# Mutating a minibinder against a bacterial PALP domain protein

Our target is the tryptophan synthase beta chain-like PALP domain-containing protein from a Planctomycetota bacterium.

Target sequence: MGLRFDAVVFGTGSGGTAAGLLLGAAIYGLPARIIGINTGEPTEKLRNETVRIANGCAELLEFDRRFEASDVVIVDGFDAGGYGEVDERTVRTLKWFAENEGLLLDLVYTAKAASGLVALLERGEFKQNDRVLFIHTGGLPSLFSHHSLL

Starting binder: MKTLEEYADLSLEEGLYIVVALDEDGEPLAAEAEDTFEDAAKVIEEYRKDYDEIILIRSKNGVVIIILLN

Modelled complex:
């Protein structure tokens, strides 16, 4: 009995991860919502780069789906004023994920993404019993190679 | 060994933090359920010595969160 995800939440800074997830979900027919937490770049730049990368890869793979900016879900408000900046929300999130035991998290990048996840949970974005995959760091290749998780 | 869905249900029903090491096919190789994040973090540190792919399963507000760790 494999685990199916209702959503995948991850930090997005350059569009590569988002593009890989969008394309991979389409290729494998995965119904999960792909939700990127903006970590510091302008939103429309991220959408445009994500689309460019995903469509370029789709063409190389001869996959017939093409993506538009409206396919790219990006959540803003968690970039703490740019790369390297840390705010109170980020600090609270670090305590939530890594309290006192030395769990090694990228303080800037992962904490911004995790803050986005926590805020989505608190806003009621997900239904009861939803299974949400949170990608801590570049776990994209392992996600596609381990399809039974999906 | 439980399935991943059974671990997800355990997390949701019991409020446990569950660390799972996965094989190449995404099947559980090892798992440990802990009452606190502190204890789960210790399991993660130990599992990282021996395993390449580790997840942490934690439920909040009735939602199961699967954290892919690398």
């Amino acid at each position: 009995m494999g685990l199916r995800f209702d959503a995948v939440v991850f930090g997005t800074g350059s569009g590569g991860t988002a593009a890989g997830l969008l394309l991979g979900a389409a290729i494998y027919g995965l119904p999960a919502r792909i939700i990127g937490i903006n970590t510091g770049e302008p939103t429309e730049k991220l959408r445009n780069e994500t689309v460019r990368i995903a469509n370029g890869c789709a063409e190389l793979l001869e996959f017939d789906r093409r993506f538009e900016a409206s396919d790219v879900v990006i959540v803003d408000g968690f970039d703490a004023g740019g790369y390297g900046e840390v705010d109170e929300r980020t600090v609270r999130t670090l305590k939530w994920f890594a309290e006192n035991e030395g769990l090694l998290l990228d303080l800037v990048y992962t904490a911004k993404a995790a803050s986005g996840l926590v805020a989505l949970l608190e806003r009621g974005e997900f239904k009861q019993n939803d299974r949400v995959l949170f990608i801590h760091t570049g776990g994209l290749p392992s996600l596609f190679s381990h399809h039974s998780l999906l | 060994m439980k399935t991943l869905e059974e671990y997800a249900d355990l997390s949701l029903e019991e409020g446990l933090y569950i660390v799972v090491a996965l094989d190449e096919d995404g099947e559980p190789l090892a798992a440990e359920a802990e009452d606190t994040f502190e204890d789960a973090a210790k399991v993660i540190e130990e599992y990282r010595k021996d395993y390449d792919e580790i997840i942490l399963i934690r439920s909040k507000n009735g939602v199961v969160i699967i954290i892919l760790l690398n």

Every structure and effect we discuss comes from a computer prediction of the interface, and none is measured.

## Glycine 26 to glutamine

We begin in a binder loop, where the backbone of Gly26 hydrogen-bonds to target His146. With glutamine here, predicted binding holds about steady. Gln26 finds no lasting contact, so the bond seems dispensable. The starting binder remains our working design.

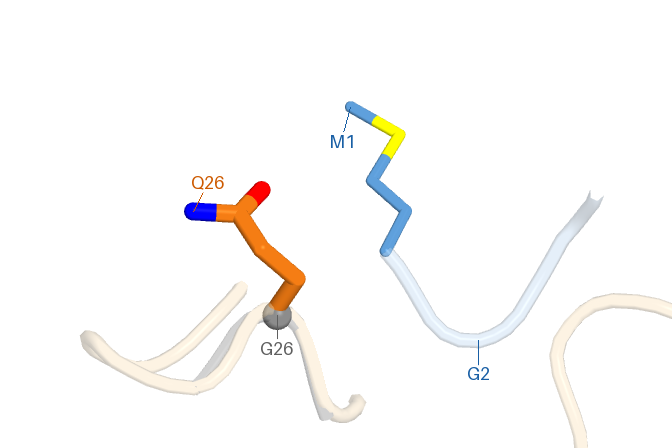
Glycine 26 to glutamine near target Met1 and Gly2, with old side chains gray, new ones orange and target residues blue. Dashes in these pictures mark polar contacts in a single prediction; the text goes by what most predictions agree on, which may be fewer bonds.

## Leucine 22 to glutamate

Leu22, on the binder's first strand, has no steady contact with the target. Put glutamate there and predicted binding is essentially flat. Glu22 makes no lasting contact either, which probably explains the indifference, and we keep leucine.

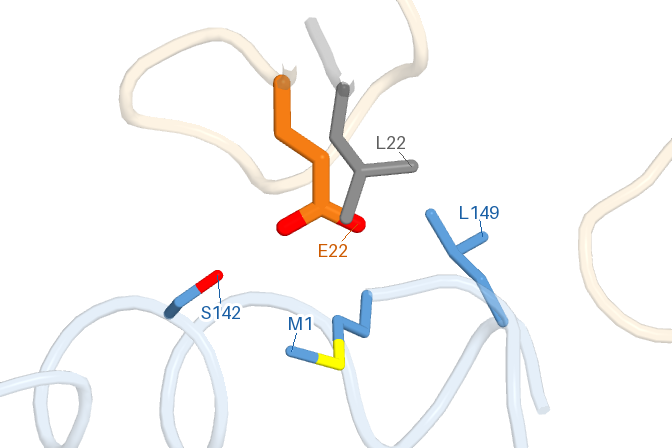
Leucine 22 to glutamate, with target Met1, Ser142 and Leu149.

## Glycine 26 to glutamine, alanine 41 to asparagine, lysine 60 to alanine

Gly26 has its bond to target His146, Ala41 in the second helix has no steady partner, and Lys60 on the third strand rests against target Trp96. The predicted advantage goes to the variant, which becomes the working design.

The binder shifts, and its Phe37 gains target Pro141, Ser142 and Ser145. Gln26 still has no partner, Asn41 grazes target Pro141, and Ala60 brushes target Leu121, Leu149 and Leu150. Glutamine alone was neutral, so the other mutations probably matter, but we cannot separate them.

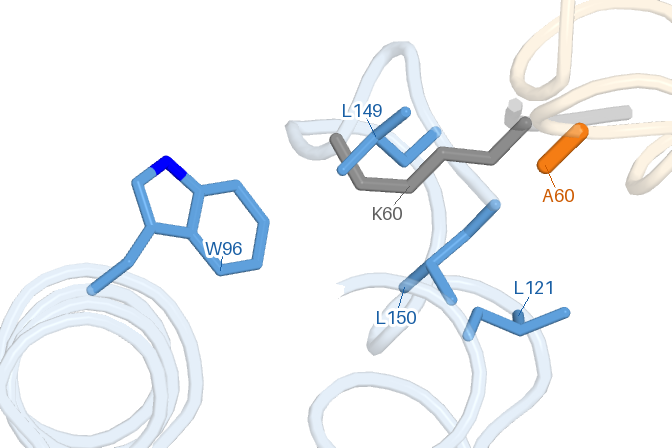
Lysine 60 to alanine, with target Trp96, Leu121, Leu149 and Leu150.

## Glutamate 5 to aspartate, glutamate 27 to lysine, asparagine 61 to glycine

Glu5, in the first helix, lies against target Leu3 and forms a salt bridge with target Arg131. In the loops, Glu27 grazes target Gly2 and the Asn61 backbone bonds to target Gln128. Predicted affinity after these mutations stands below that of the working design.

Asp5 keeps the salt bridge but loses the packing, Lys27 has no partner, and Gly61 loses the bond. The binder also moves, costing Phe37 its recent gains. Any of these losses could contribute.

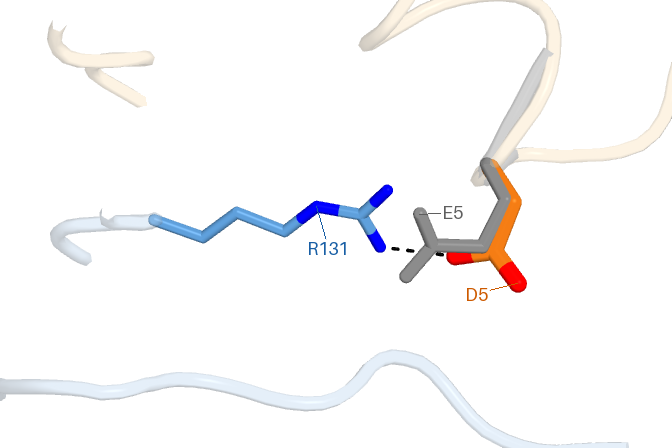
Glutamate 5 to aspartate, with target Arg131.

## Glutamate 27 to leucine, isoleucine 66 to methionine

Glu27 only skims target Gly2. Ile66, on the fourth strand, pairs its backbone with target Val132 and Phe134 and nestles against target Leu3, Phe5, Arg131 and Leu133. In sum, the prediction is a setback.

Leu27 has no steady contact, Met66 keeps everything except Arg131, and another shift costs Phe37 the same contacts. Branched isoleucine may suit a strand better than flexible methionine, though neither mutation is isolated.

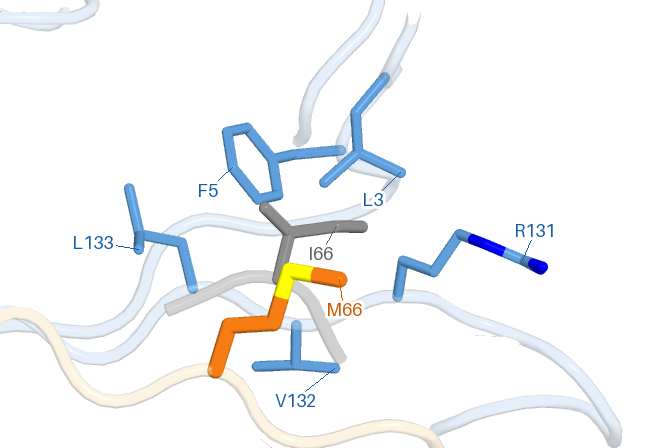
Isoleucine 66 to methionine, with target Leu3, Phe5, Arg131, Val132 and Leu133.

## Arginine 58 to aspartate

Arg58, on the third strand, lightly touches target His147 and Leu150. Aspartate here yields a far looser binder in the prediction, which cannot settle on a bound position. Those light contacts hardly explain it. Perhaps a short, charged side chain is costly to bury here.

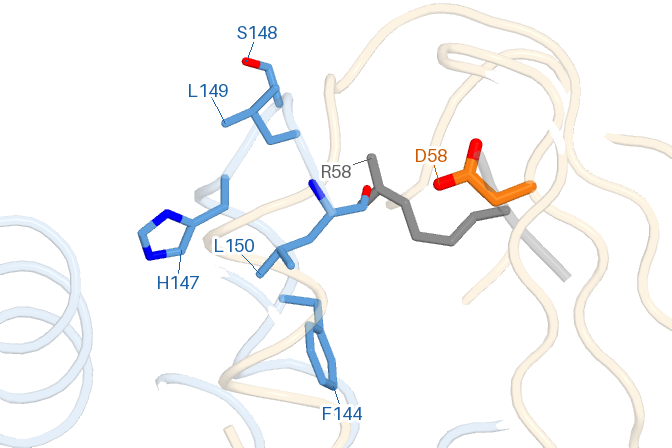
Arginine 58 to aspartate, with target Phe144, His147 and Leu150.

## Arginine 58 to phenylalanine, valine 64 to alanine

We return to Arg58, at the fringe of target His147 and Leu150. Val64, on the fourth strand, makes backbone bonds to target Asp130 and Val132 and leans on target Arg131. Predicted binding improves, and we carry both mutations forward.

The binder repositions. Phe58 settles on target Thr93 and Leu94, binder Gly15 and Tyr17 now bond to target Arg89, and Phe37 leaves the Pro141 region. Ala64 keeps valine's contacts. An aromatic ring covering a target helix is a plausible reason, but alanine may share the credit.

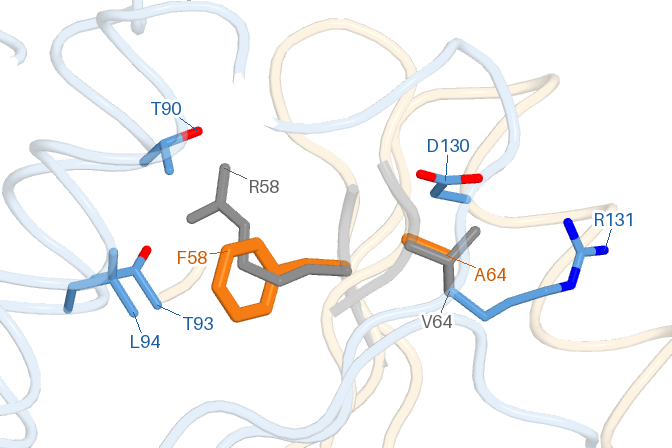
Arginine 58 to phenylalanine and valine 64 to alanine, with target Thr93, Leu94, Asp130 and Arg131.

## Leucine 12 to methionine, tyrosine 17 to phenylalanine, phenylalanine 37 to tyrosine

Leu12, in the first helix, skims target Asn129 and Arg131. Tyr17, on the first strand, both packs against and hydrogen-bonds to target Arg89 and Thr93. Phe37, in the second helix, sits on target Thr93, Trp96 and Phe97. With these three changed, predicted binding is sharply down.

Met12 meets target Asn129, Phe17 only grazes target Asn100, and Tyr37 moves to target Gly102, Leu103 and Asp106. The binder shifts, losing Gly15's bond and the salt bridge from its Arg48 to target Glu101. Removing one hydroxyl and adding another may dislodge it from the helix.

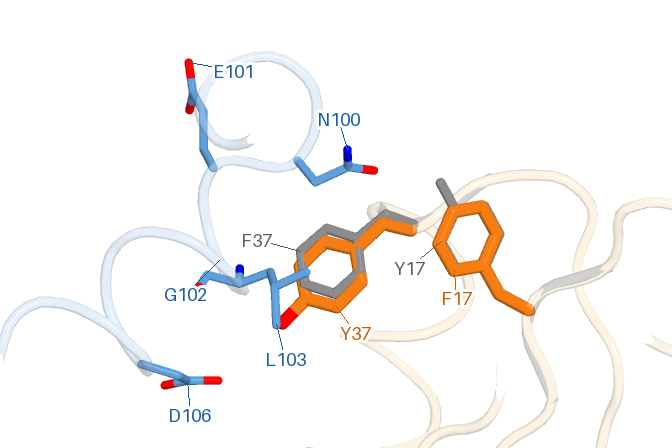
Tyrosine 17 to phenylalanine and phenylalanine 37 to tyrosine, with target Asn100, Gly102, Leu103 and Asp106.

## Aspartate 9 to tyrosine, glutamine 26 to arginine, isoleucine 66 to methionine

Asp9, in the first helix, forms a salt bridge with target Arg131. Gln26 now rests on target His146 and Leu149, and Ile66 occupies its patch around target Leu3 and Leu133. The predicted advantage stays with the working design.

Arg26 adds target Met1 and Ser142, but Tyr9 and Met66 both lose Arg131. The bonds from binder Tyr17 to target Arg89 and binder Leu68 to target His136 also go. The losses apparently outweigh the gains.

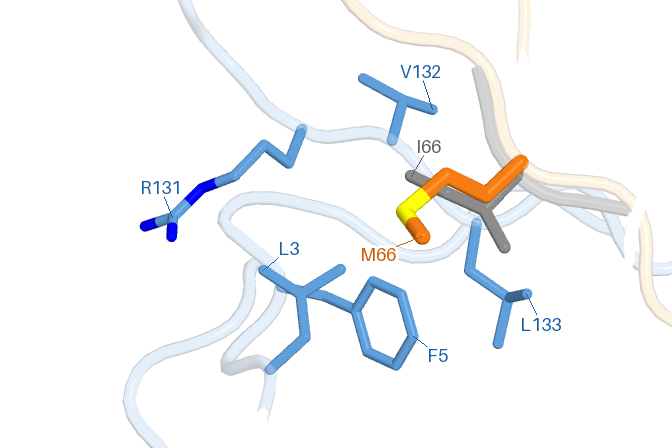
Isoleucine 66 to methionine, with target Leu3, Phe5, Arg131, Val132 and Leu133.

## Alanine 8 to aspartate

Ala8, in the first helix, tucks against target Leu3 and Arg131. With aspartate, predicted affinity falls far below the working design's, and no reliable complex emerges. Even beside an arginine, this spot probably has too little room or water for a carboxylate.

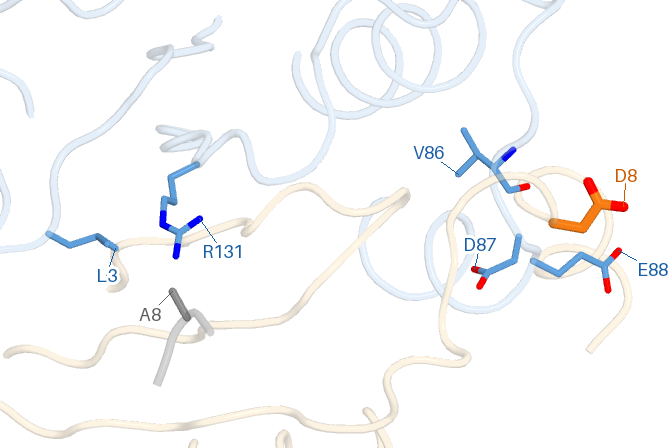
Alanine 8 to aspartate, with target Leu3 and Arg131.

## Leucine 68 to glutamate

Leu68, ending the fourth strand, touches target Leu133 and makes a backbone bond to target His136. This mutation is a predicted improvement and joins the working design.

Glu68 trades those contacts for target Pro141 and Ser142, bonding to the serine's backbone. Elsewhere, binder Ile55 gains target Leu143 and binder Glu5 bonds to the backbone of target Arg4. Glutamate likely helps by reaching a polar backbone group that leucine's side chain cannot satisfy.

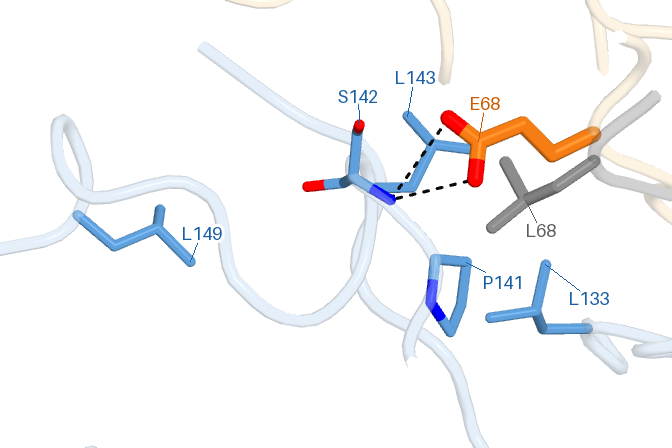
Leucine 68 to glutamate, with target Leu133, Pro141 and Ser142.

## Tyrosine 17 to glutamate

Tyr17 lies across target Arg89 and Thr93, hydrogen-bonding to the threonine. Glutamate yields a much looser predicted binder. It docks differently, with Glu17 just brushing target Tyr28. A negative charge near arginine seems no substitute for a ring bearing a hydroxyl.

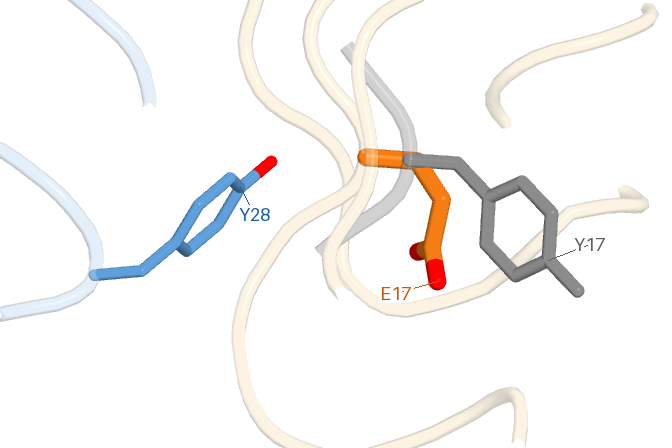
Tyrosine 17 to glutamate, with target Tyr28.

## Tyrosine 17 to serine, aspartate 25 to glutamate, phenylalanine 58 to leucine

Tyr17 and Phe58 cover target Arg89, Thr93 and Leu94, while the loop backbone at Asp25 bonds to target His146. Predicted binding worsens.

Ser17 and Glu25 make no steady contact, and Leu58 holds target Thr90 and Thr93 but loses Leu94. The smaller side chains probably cover the helix less well, though the lost loop bond may count too.

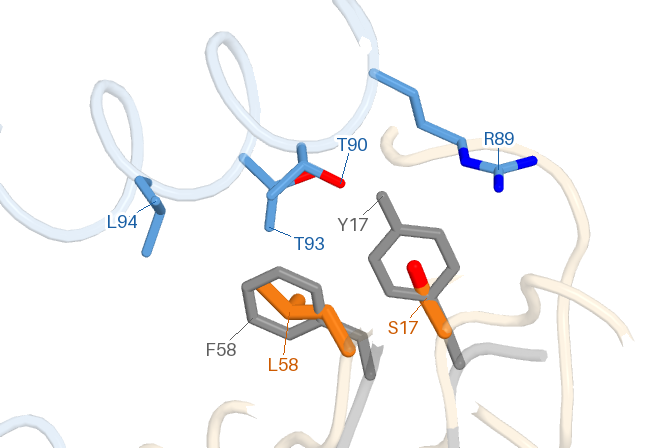
Tyrosine 17 to serine and phenylalanine 58 to leucine, with target Arg89, Thr90, Thr93 and Leu94.

## Tyrosine 17 to arginine, phenylalanine 37 to methionine, isoleucine 65 to valine

Tyr17 and Phe37 span the target helix from Arg89 to Phe97, and Ile65, on the fourth strand, meets target Leu117 and Leu121. Change all three and predicted binding drops steeply.

Arg17 has no partner, Met37 moves to target Leu103, and Val65 keeps only glancing contacts. Binder Asn41 also leaves target Trp96. Several packing sites weaken together, so we cannot blame just one.

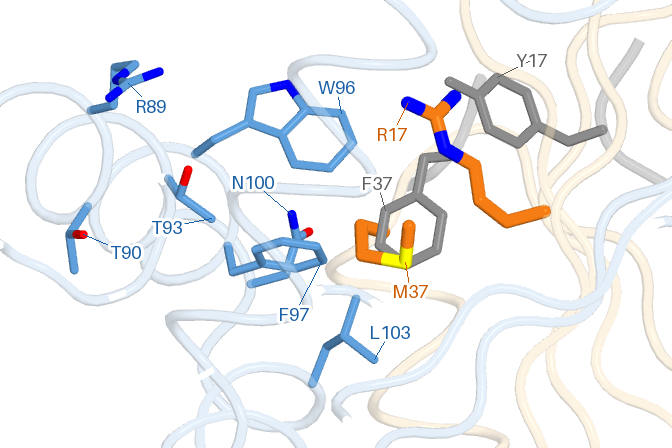
Tyrosine 17 to arginine and phenylalanine 37 to methionine, with target Arg89, Thr93, Trp96, Phe97 and Leu103.

## Serine 59 to aspartate, leucine 69 to isoleucine

Ser59, on the third strand, grazes target Thr90, and Leu69, in the tail, rests on target Phe97. The prediction is roughly a tie, so the working design stands.

Ile69 keeps Phe97, and the Asp59 backbone bonds to target Arg89. Binder Ala60 gains target Leu121 while binder Asn61 loses its bond there. These exchanges may simply cancel.

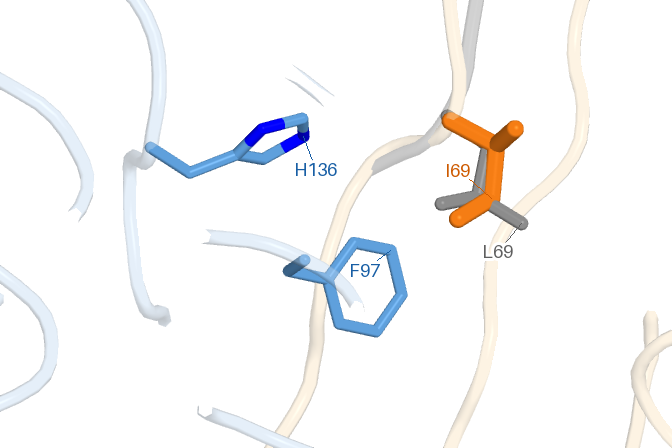
Leucine 69 to isoleucine, with target Phe97 and His136.

## Asparagine 61 to phenylalanine, valine 63 to isoleucine, asparagine 70 to tyrosine

Asn61 hydrogen-bonds to target Leu121 and Gln128. Val63, on the fourth strand, fits among target Leu121, Phe126, Asp130 and Val132, and the terminal Asn70 skims target Glu101. Predicted affinity ends up far below the working design's, with no dependable placement of the binder. All three side chains grow, so crowding is possible, but we have no contacts to check.

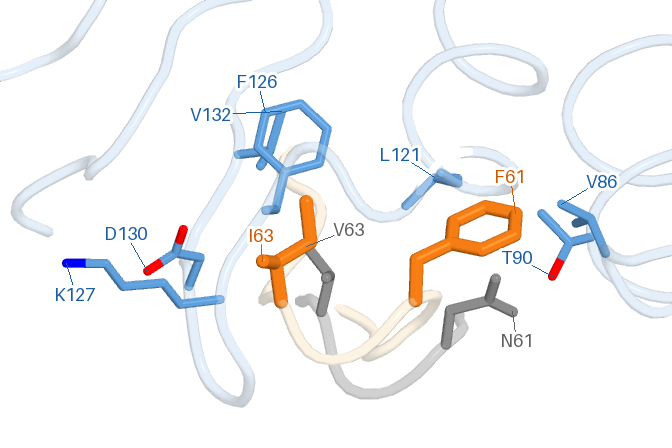
Asparagine 61 to phenylalanine and valine 63 to isoleucine, with target Leu121, Phe126, Asp130 and Val132.

## Aspartate 25 to glutamine, phenylalanine 58 to serine, glycine 62 to proline

Asp25 bonds to target His146, Phe58 covers target Thr93 and Leu94, and Gly62, in the loop before the fourth strand, pairs backbones with target Asn129. The prediction is a large setback, and the bound position is uncertain. Serine removes the ring, while proline restricts the backbone and lacks an amide hydrogen. Either could be responsible, as could the change at 25.

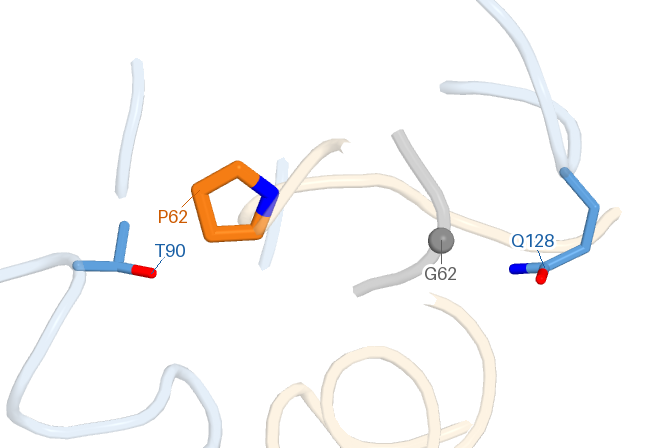
Glycine 62 to proline, with target Thr90 and Gln128.

## What this target wants

The best design carries Gln26, Asn41, Phe58, Ala60, Ala64 and Glu68. It is predicted to bind far better than the start, with a confidently modelled interface.

Final binder: MKTLEEYADLSLEEGLYIVVALDEDQEPLAAEAEDTFEDANKVIEEYRKDYDEIILIFSANGVAIIIELN

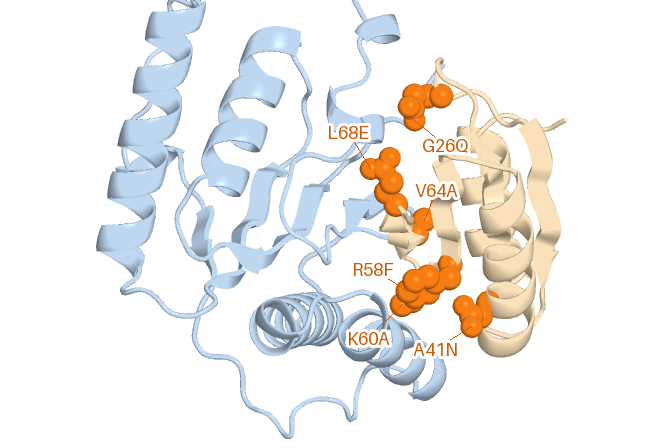
The final complex, with the target pale blue, the binder pale orange and the mutated side chains as orange spheres.

The predictions favor a binder whose residues 62, 64 and 66 pair backbones with the target from Asn129 to Phe134. Compact hydrophobic side chains, binder Val63, Ile65, Ile66 and Ile67, fill in along that strand, with Gly62 leading into it.

They also favor aromatic cover for the target helix from Arg89 to Phe97, through binder Tyr17, Phe37 and Phe58. Nearer the edges, binder Ala8 stays small beside target Arg131, binder Glu5 and Arg48 form salt bridges with target Arg131 and Glu101, and binder Glu68 reaches the backbone of target Ser142.

Avoid aspartate at binder positions 8 and 58 and glutamate at 17, each strongly disfavored on its own. Other replacements of the three aromatics, methionine at 66 and changes at 61 to 63 also fare poorly in the predictions, though we see them only in combination.